# Shaping a helical minibinder against an Hpt domain

A histidine on an exposed helix is the signature of Hpt domains, which use it to relay phosphoryl groups. The target here is an Hpt domain-containing protein from Candidatus Magnetobacterium casensis, and the binder is a 92-residue miniprotein. All structures and binding outcomes described here come from computation, not experiment.

Target sequence: MAFEEDDEVIATYIEETSDRLDEIEDTLLGIHRTSRQEQEALLHGIFRCAHSIKAGANLLNLKHIEAISHSMENVLQFFRQHRHLPDEDAVTVLLSAIDGIRDLLRDIRVGRTSNISPAGVVSIVERLNMLMGQLHKP

Starting binder: NEVLDLVAEILKFVFEVAEDLIKALKKKGVPKKILNEIVDIVVDVLYDFIDEVAKRLKEEGEWDEDDDDEVEKLWSYIDQVAFLKKVLVRRN

A model of the two together, with the target as the first chain:
């Protein structure tokens, strides 16, 4: 079943990443109801969450999580830099990415074959990259 | 960028102090949840510090594309060291 090298390191990553994903999701669903001042801080916060997820995935050599979080980070960086709120389509793509990472974390924790296939990872990354292309259009 | 190199040294010092503080508080029986919150506070302060330094350098025209990469490395350092401190909190 699962190969375990350091349970404390993996458990720490799963716990921290789950908390960061919850924060990103909660922020995305509620940010339009916050003040303009709060929105800047919230956009900074979710960008940092995505960056933290990516950094831990890189350290632990979790390539699929790293790929999704990197692409998600790029999208969140755009909104942070331009102080633009993600629209409904952007939120939907970002929530799909969040769910993809949650599925990967579940597989790591329980040692099962991923519920998300390698093609599913590629699909999520492609959707995020397409969103980035749309955001950079004038 | 000499200013960002100085920031890197400041980060190392702050995490050394934070680790000593965490170890001392752990010996006093401070709950692990609180120790993790201290790490989070340190991370947030360091992120804000880097963002402010970068903002001022850009305003003064002292920013290039290599500096974007250096800031990314500083953020990665913060996140990876903070993660290791949380592993330390969890262990003993």
């Amino acid at each position: 079943m699962a190969f375990e090298e350091d349970d404390e390191v993996i458990a720490t990553y799963i716990e921290e990443t789950s908390d960061r994903l919850d924060e990103i999701e909660d922020t995305l669903l509620g940010i339009h109801r916050t003040s303009r001042q709060e929105q800047e801080a919230l956009l900074h916060g979710i960008f940092r969450c995505a960056h933290s997820i990516k950094a831990g995935a890189n350290l632990l050599n979790l390539k699929h999580i790293e790929a999704i979080s990197h692409s998600m980070e790029n999208v969140l960086q755009f909104f942070r830099q331009h102080r633009h709120l993600p629209d409904e389509d952007a939120v939907t793509v970002l929530l799909s990415a969040i769910d993809g990472i949650r599925d990967l974390l579940r597989d790591i924790r329980v040692g099962r074959t991923s519920n998300i296939s390698p093609a599913g990872v590629v699909s999520i990354v492609e959707r995020l990259n397409m969103l980035m292309g749309q955001l950079h259009k004038p | 960028n000499e200013v960002l190199d100085l920031v890197a040294e400041i980060l190392k010092f702050v995490f050394e102090v934070a680790e000593d503080l965490i170890k001392a508080l752990k010996k006093k029986g401070v709950p692990k949840k609180i120790l993790n919150e201290i790490v989070d506070i340190v991370v947030d302060v360091l992120y804000d510090f880097i963002d402010e330094v970068a903002k001022r350098l850009k305003e003064e025209g002292e920013w290039d594309e290599d500096d974007d990469d250096e800031v990314e490395k500083l953020w990665s350092y913060i996140d990876q060291v903070a993660f290791l401190k949380k592993v330390l909190v969890r262990r003993n």

The binder's second helix faces target Arg48, while its third runs from target His51 past Ala55 and Leu59 to Thr12, Glu15 and Glu8. Each mutant is built on and compared with the reference, the best design so far.

## The end of the third helix

Arg90→Met is expected to hurt greatly. Binder Arg90 rests against target Ala11 and Thr12 and forms a salt bridge with Glu15. Methionine is long but uncharged, so it cannot keep that pairing. The mutant has no reliably predicted binding arrangement, which leaves the cause uncertain.

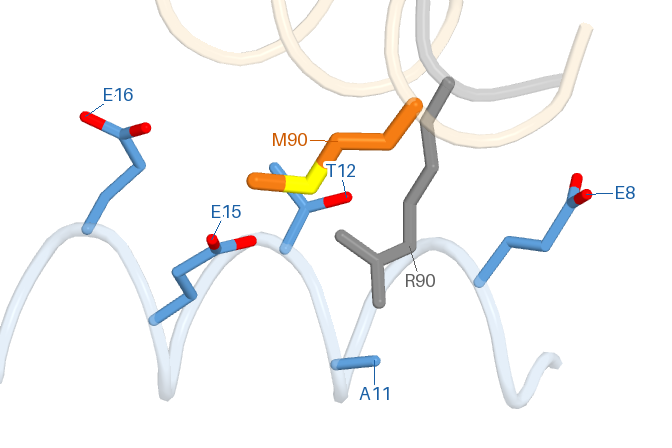
Arg90→Met overlaid on the earlier design's pose near target Ala11, Thr12 and Glu15, with the old side chain gray, the new one orange and target residues blue. In every panel, a dashed line is a polar contact in that particular model; only those that persist from model to model count as bonds in the text.

## The second helix and target Phe47

Tyr47→Trp scores far above the reference and takes its place. The tyrosine lies against target Arg48 alone, whereas tryptophan also reaches Phe47 and His51. Its broader ring plausibly suits this patch of aromatic and flat, charged groups. Nearby contacts shift too: the salt bridge from binder Asp48 to target Arg48 gives way to one from Asp44, and binder Gln80 gains a hydrogen bond to target Asn58.

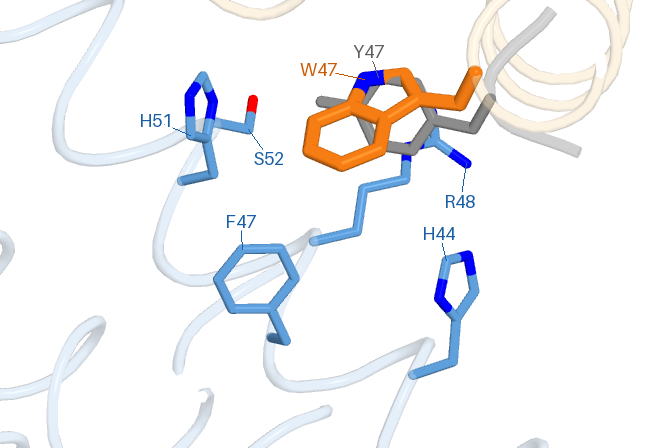
Tyr47→Trp beside target Phe47, Arg48 and His51.

## Along the third helix

Phe83→Thr + Arg91→Lys is expected to reduce affinity sharply. Binder Phe83 covers a largely nonpolar patch of target Val9, Thr12, Tyr13, Leu59 and Leu60, which threonine trades for a hydrogen bond to Glu16. Lys91 only grazes target Glu8, where arginine packed while also pairing with Asp6. Either loss could be responsible.

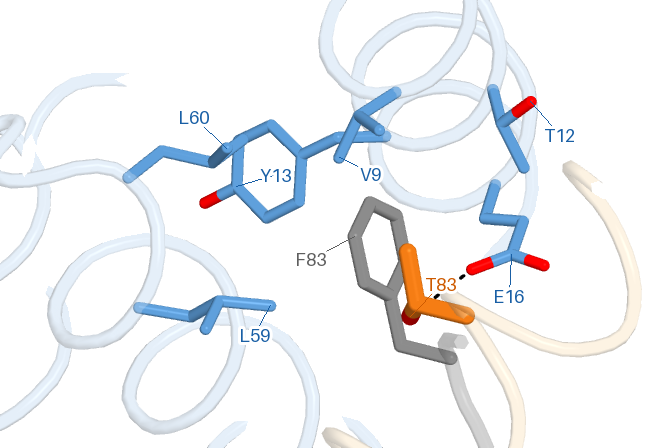
Phe83→Thr among target Val9, Thr12, Tyr13, Glu16, Leu59 and Leu60.

Asp79→Ala scores below the reference. The aspartate hydrogen-bonds to target His51 and sits against Ser52, while alanine has no polar group and hardly reaches either. Binder Glu72 also loses its hydrogen bond to His51, so the histidine probably needs its polar partners.

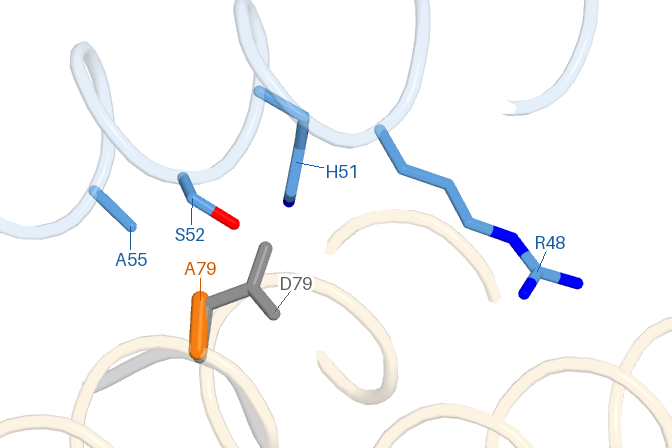
Asp79→Ala near target His51, Ser52 and Ala55.

## Salt bridges at opposite ends

With Asp44→Glu + Arg90→Met, the design falls far below the reference in score. The longer Glu44 touches target Arg48 but no longer forms the salt bridge. Met90 gives up target Ala11 and Glu15 and merely brushes Glu8. Methionine here has already fared badly alone, so it is the likelier culprit, though Glu44 may contribute.

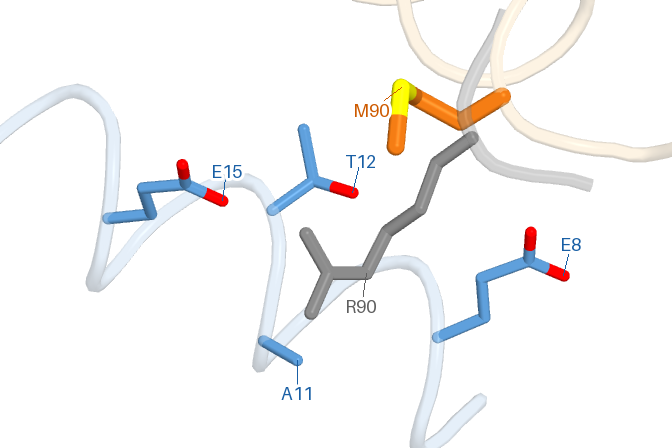
Arg90→Met near target Glu8, Ala11, Thr12 and Glu15.

## The nonpolar patches

Trp75→Leu is expected to enhance affinity, and this mutant becomes the reference. Binder Trp75 lies against target Phe47 and His51, while leucine makes only glancing contact with His51. The contacts do not explain the gain. One possibility is that, with binder Trp47 covering the same residues, a second bulky ring crowds the patch.

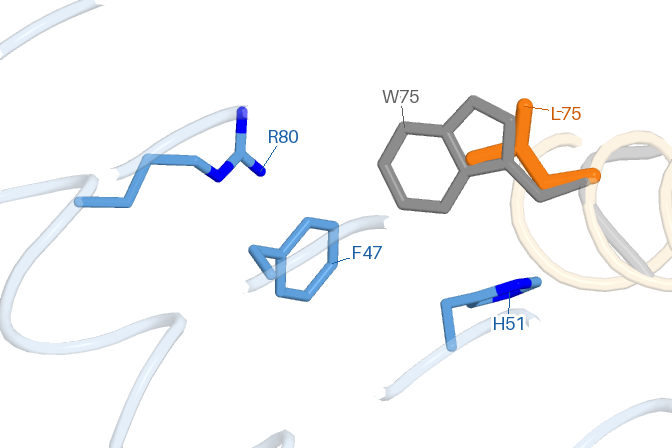
Trp75→Leu beside target Phe47 and His51.

Ser76→Thr + Phe83→Leu scores above the reference and is carried forward. Threonine's extra methyl group allows packing against target Ala55, which serine scarcely reached. Leu83 keeps target Thr12 and Tyr13 but releases Val9, Leu59 and Leu60. Meanwhile binder Leu84 reaches target Val9, Val87 meets Glu8, and Asp79 hydrogen-bonds to the Ser52 backbone. The helix may seat better overall, but the credit belongs to the pair.

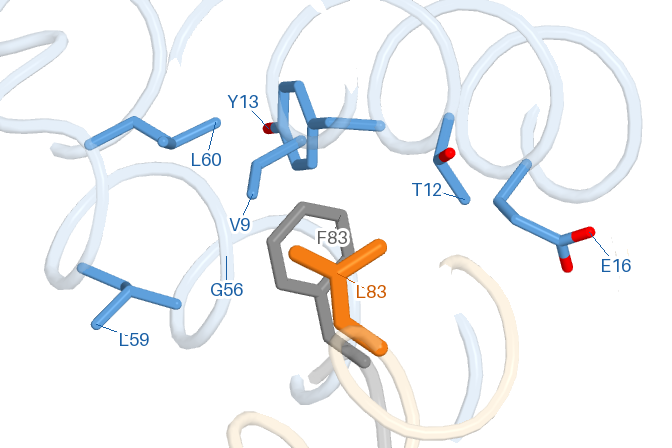
Phe83→Leu among target Val9, Thr12, Tyr13, Leu59 and Leu60.

Trp47→Phe + Leu83→Phe is expected to hurt. At binder position 47, the smaller ring keeps target Arg48 and His51 but loses Phe47. Binder Phe83 recovers its wider footprint, yet the contacts of Thr76 with target Ala55, Asp79 with the Ser52 backbone and Leu84 with Val9 disappear. Both changes may matter, and a residue that touches more of the target evidently need not improve the whole interface.

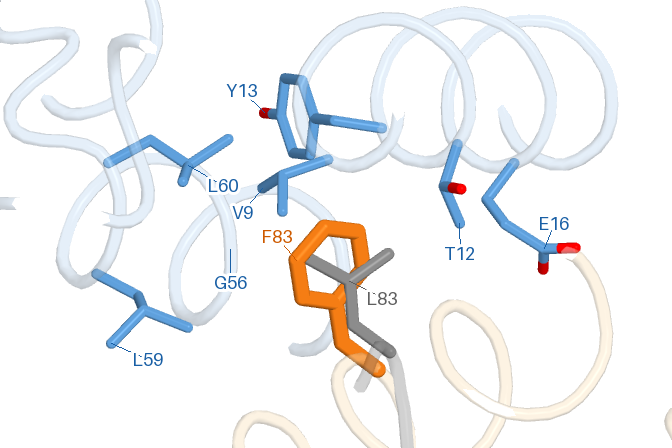
Leu83→Phe among target Val9, Thr12, Tyr13, Leu59 and Leu60.

## Polar positions on both helices

Arg90→Ser leaves predicted affinity about the same, so the reference keeps arginine. Serine loses the salt bridge to target Glu15 and barely reaches Thr12. That bridge therefore seems dispensable in this design, and its loss alone is a poor explanation for the methionine results. This edge may accept a small polar group more readily than a long nonpolar one.

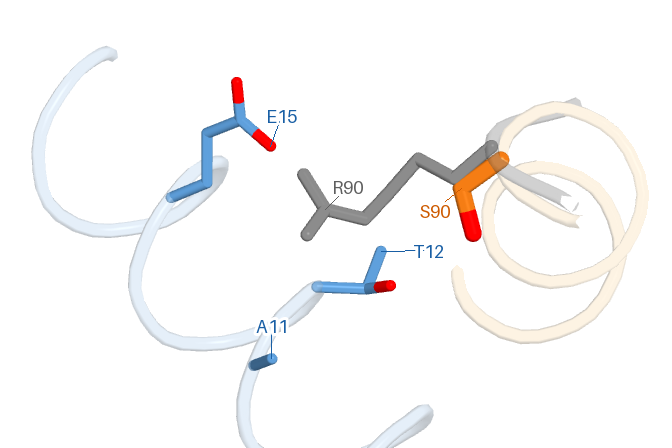
Arg90→Ser near target Ala11, Thr12 and Glu15.

Asp48→Trp + Asp79→Thr is expected to reduce affinity. Binder Asp48 only skims target Arg48, and tryptophan finds no lasting contact. Thr79 still lies against target Ser52 but loses the hydrogen bonds to His51 and the Ser52 backbone. Together with the alanine mutant, this suggests that the carboxylate matters, although Trp48 is not tested alone.

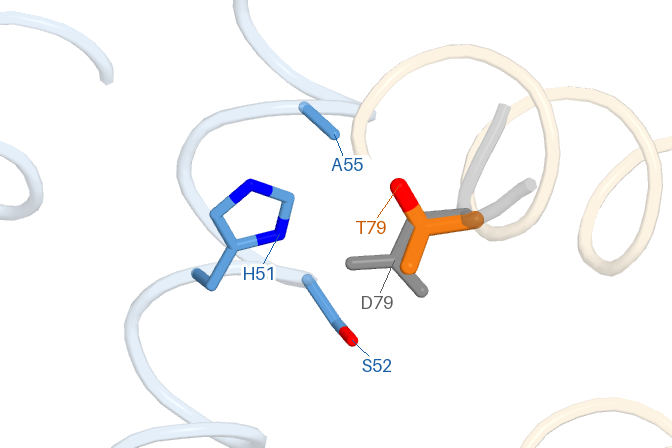
Asp79→Thr beside target His51, Ser52 and Ala55.

Asn36→Leu scores level with the reference and is not kept. The asparagine is at the very fringe of target Glu16, and leucine makes no persistent contact. A nonpolar group seems to have little to bury here.

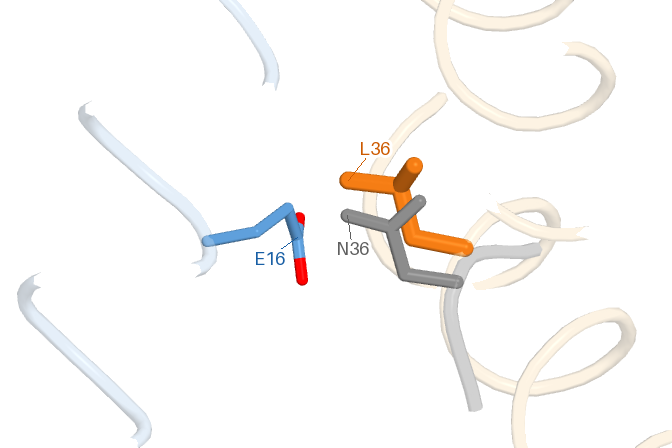
Asn36→Leu near target Glu16.

For Asp40→Leu + Glu72→Asp, predicted affinity drops steeply. Leu40 loses the aspartate's faint contact with target Arg20. Asp72 retains glutamate's hydrogen bond to target His51 and salt bridge with Lys54, and remains close to the like-charged Glu73. Binder Asp79 shifts its hydrogen bond from the backbone of target Ser52 to the side chain. These small differences do not account for so large a fall, and neither change can be singled out.

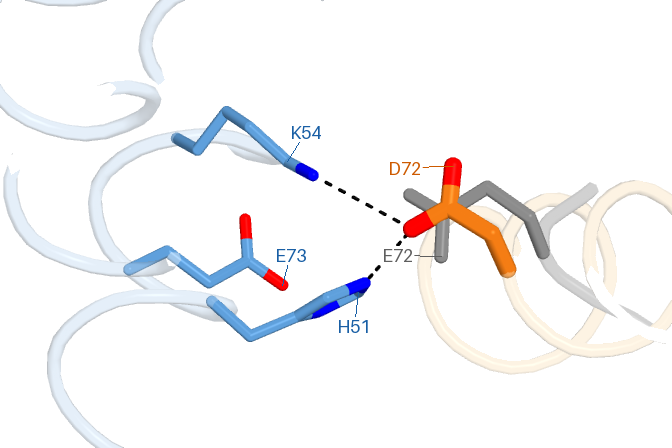
Glu72→Asp beside target His51, Lys54 and Glu73.

## Around target Ala55 and Arg48

Thr76→Phe is expected neither to help nor to hurt, and threonine stays. The ring extends the contact from target Ala55 to Lys54 and Asn58. These polar neighbours may offer little reward for extra nonpolar surface.

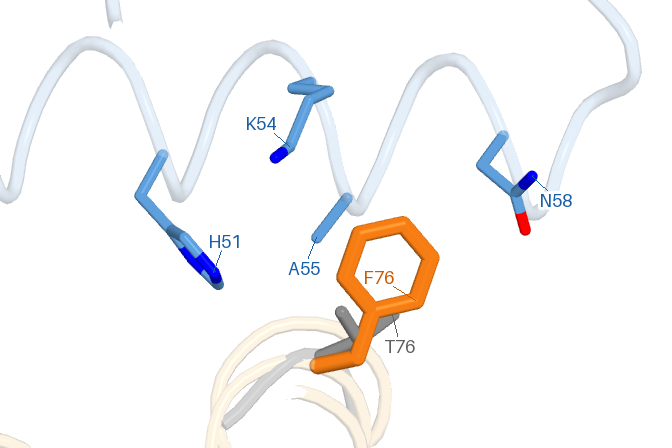
Thr76→Phe near target Lys54, Ala55 and Asn58.

Asp44→Asn + Asp48→Tyr also scores about the same as the reference, which is retained. Asn44 replaces the salt bridge to target Arg48 with a hydrogen bond and packing, while Tyr48 exchanges a marginal contact for no stable one. A neutral polar partner appears sufficient for this arginine.

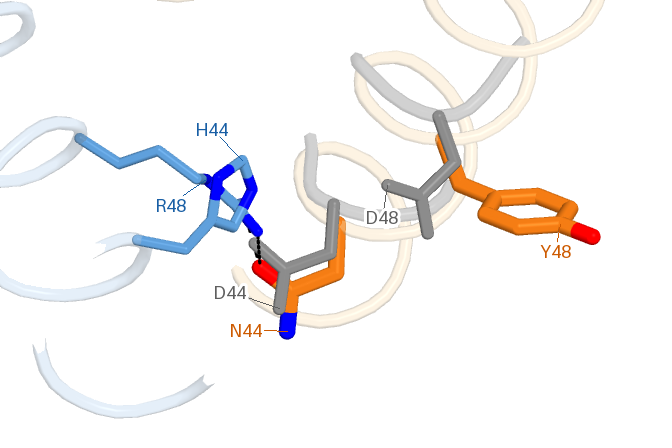
Asp44→Asn + Asp48→Tyr near target His44 and Arg48.

## The middle of the third helix

Leu83→Trp scores below the reference. Tryptophan keeps target Thr12 and Tyr13, spreads to Glu16, Arg20, Ser52 and Gly56, and hydrogen-bonds to the Ser52 backbone. However, binder Thr76, Leu84 and Val87 lose their packing against target Ala55, Val9 and Glu8, respectively. As may happen with phenylalanine, the bulky ring seems to gain contacts at its neighbours' expense.

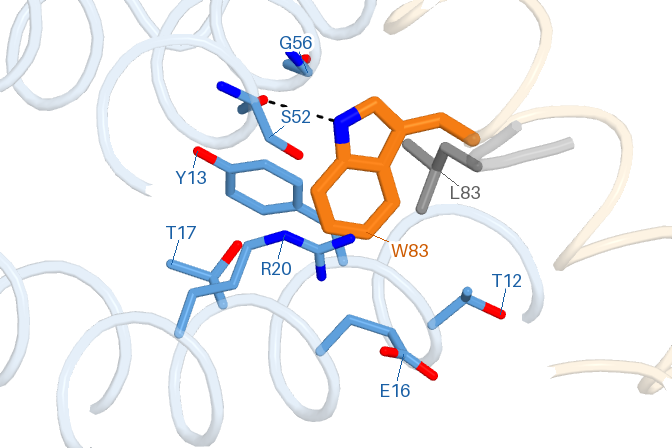
Leu83→Trp among target Thr12, Tyr13, Glu16, Arg20, Ser52 and Gly56.

Thr76→Gln makes no clear difference to expected affinity and is not adopted. Glutamine gives up close packing on target Ala55 and only lightly touches it, His51 and Asn58. That packing appears optional, which hints that Leu83 supplied more of the earlier paired gain.

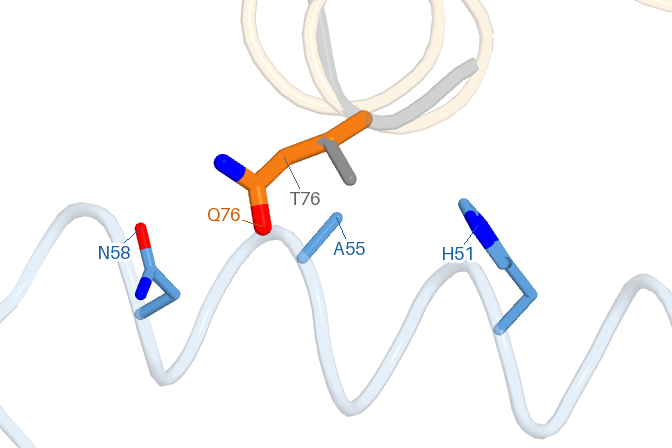
Thr76→Gln near target His51, Ala55 and Asn58.

## What this target asks of a binder

The best design carries Tyr47→Trp + Trp75→Leu + Ser76→Thr + Phe83→Leu. It scores far above the starting binder, and its interface is predicted with confidence.

Final binder: NEVLDLVAEILKFVFEVAEDLIKALKKKGVPKKILNEIVDIVVDVLWDFIDEVAKRLKEEGEWDEDDDDEVEKLLTYIDQVALLKKVLVRRN

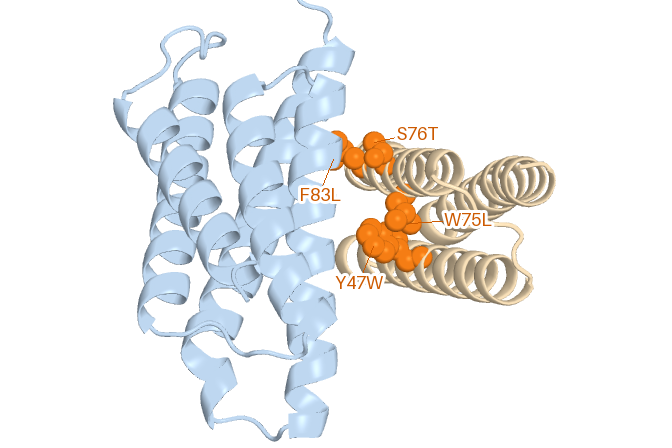
The final complex, with the target pale blue, the binder pale orange and side chains that differ from the start shown as orange spheres.

The predictions favor tryptophan at binder position 47, spanning target Phe47, Arg48 and His51, with the smaller leucine nearby at 75. They also favor aspartate at 79, hydrogen-bonded to target His51 and Ser52. Binder Glu72, which links target His51 and Lys54, is worth retaining, as is Gln80 against target Ala55, Asn58 and Leu59, though neither is tested alone.

Farther along, the preferred residue at binder position 83 is a medium-sized nonpolar one. Leucine covers target Thr12 and Tyr13 while binder Leu84 and Val87 pack around target Val9. Binder Lys86, Arg90 and Arg91 meet the target's acidic Glu16, Glu15 and Glu8, although serine serves about as well at 90.

Binder positions 36, 48 and 76 show little to gain, and 44 accepts asparagine. The predictions argue against methionine at 90, tryptophan at 83 and loss of the carboxylate at 79. They also disfavor threonine at 83 with lysine at 91, and leucine at 40 with aspartate at 72. Overall, they favor side chains sized so that their neighbours can still reach the target.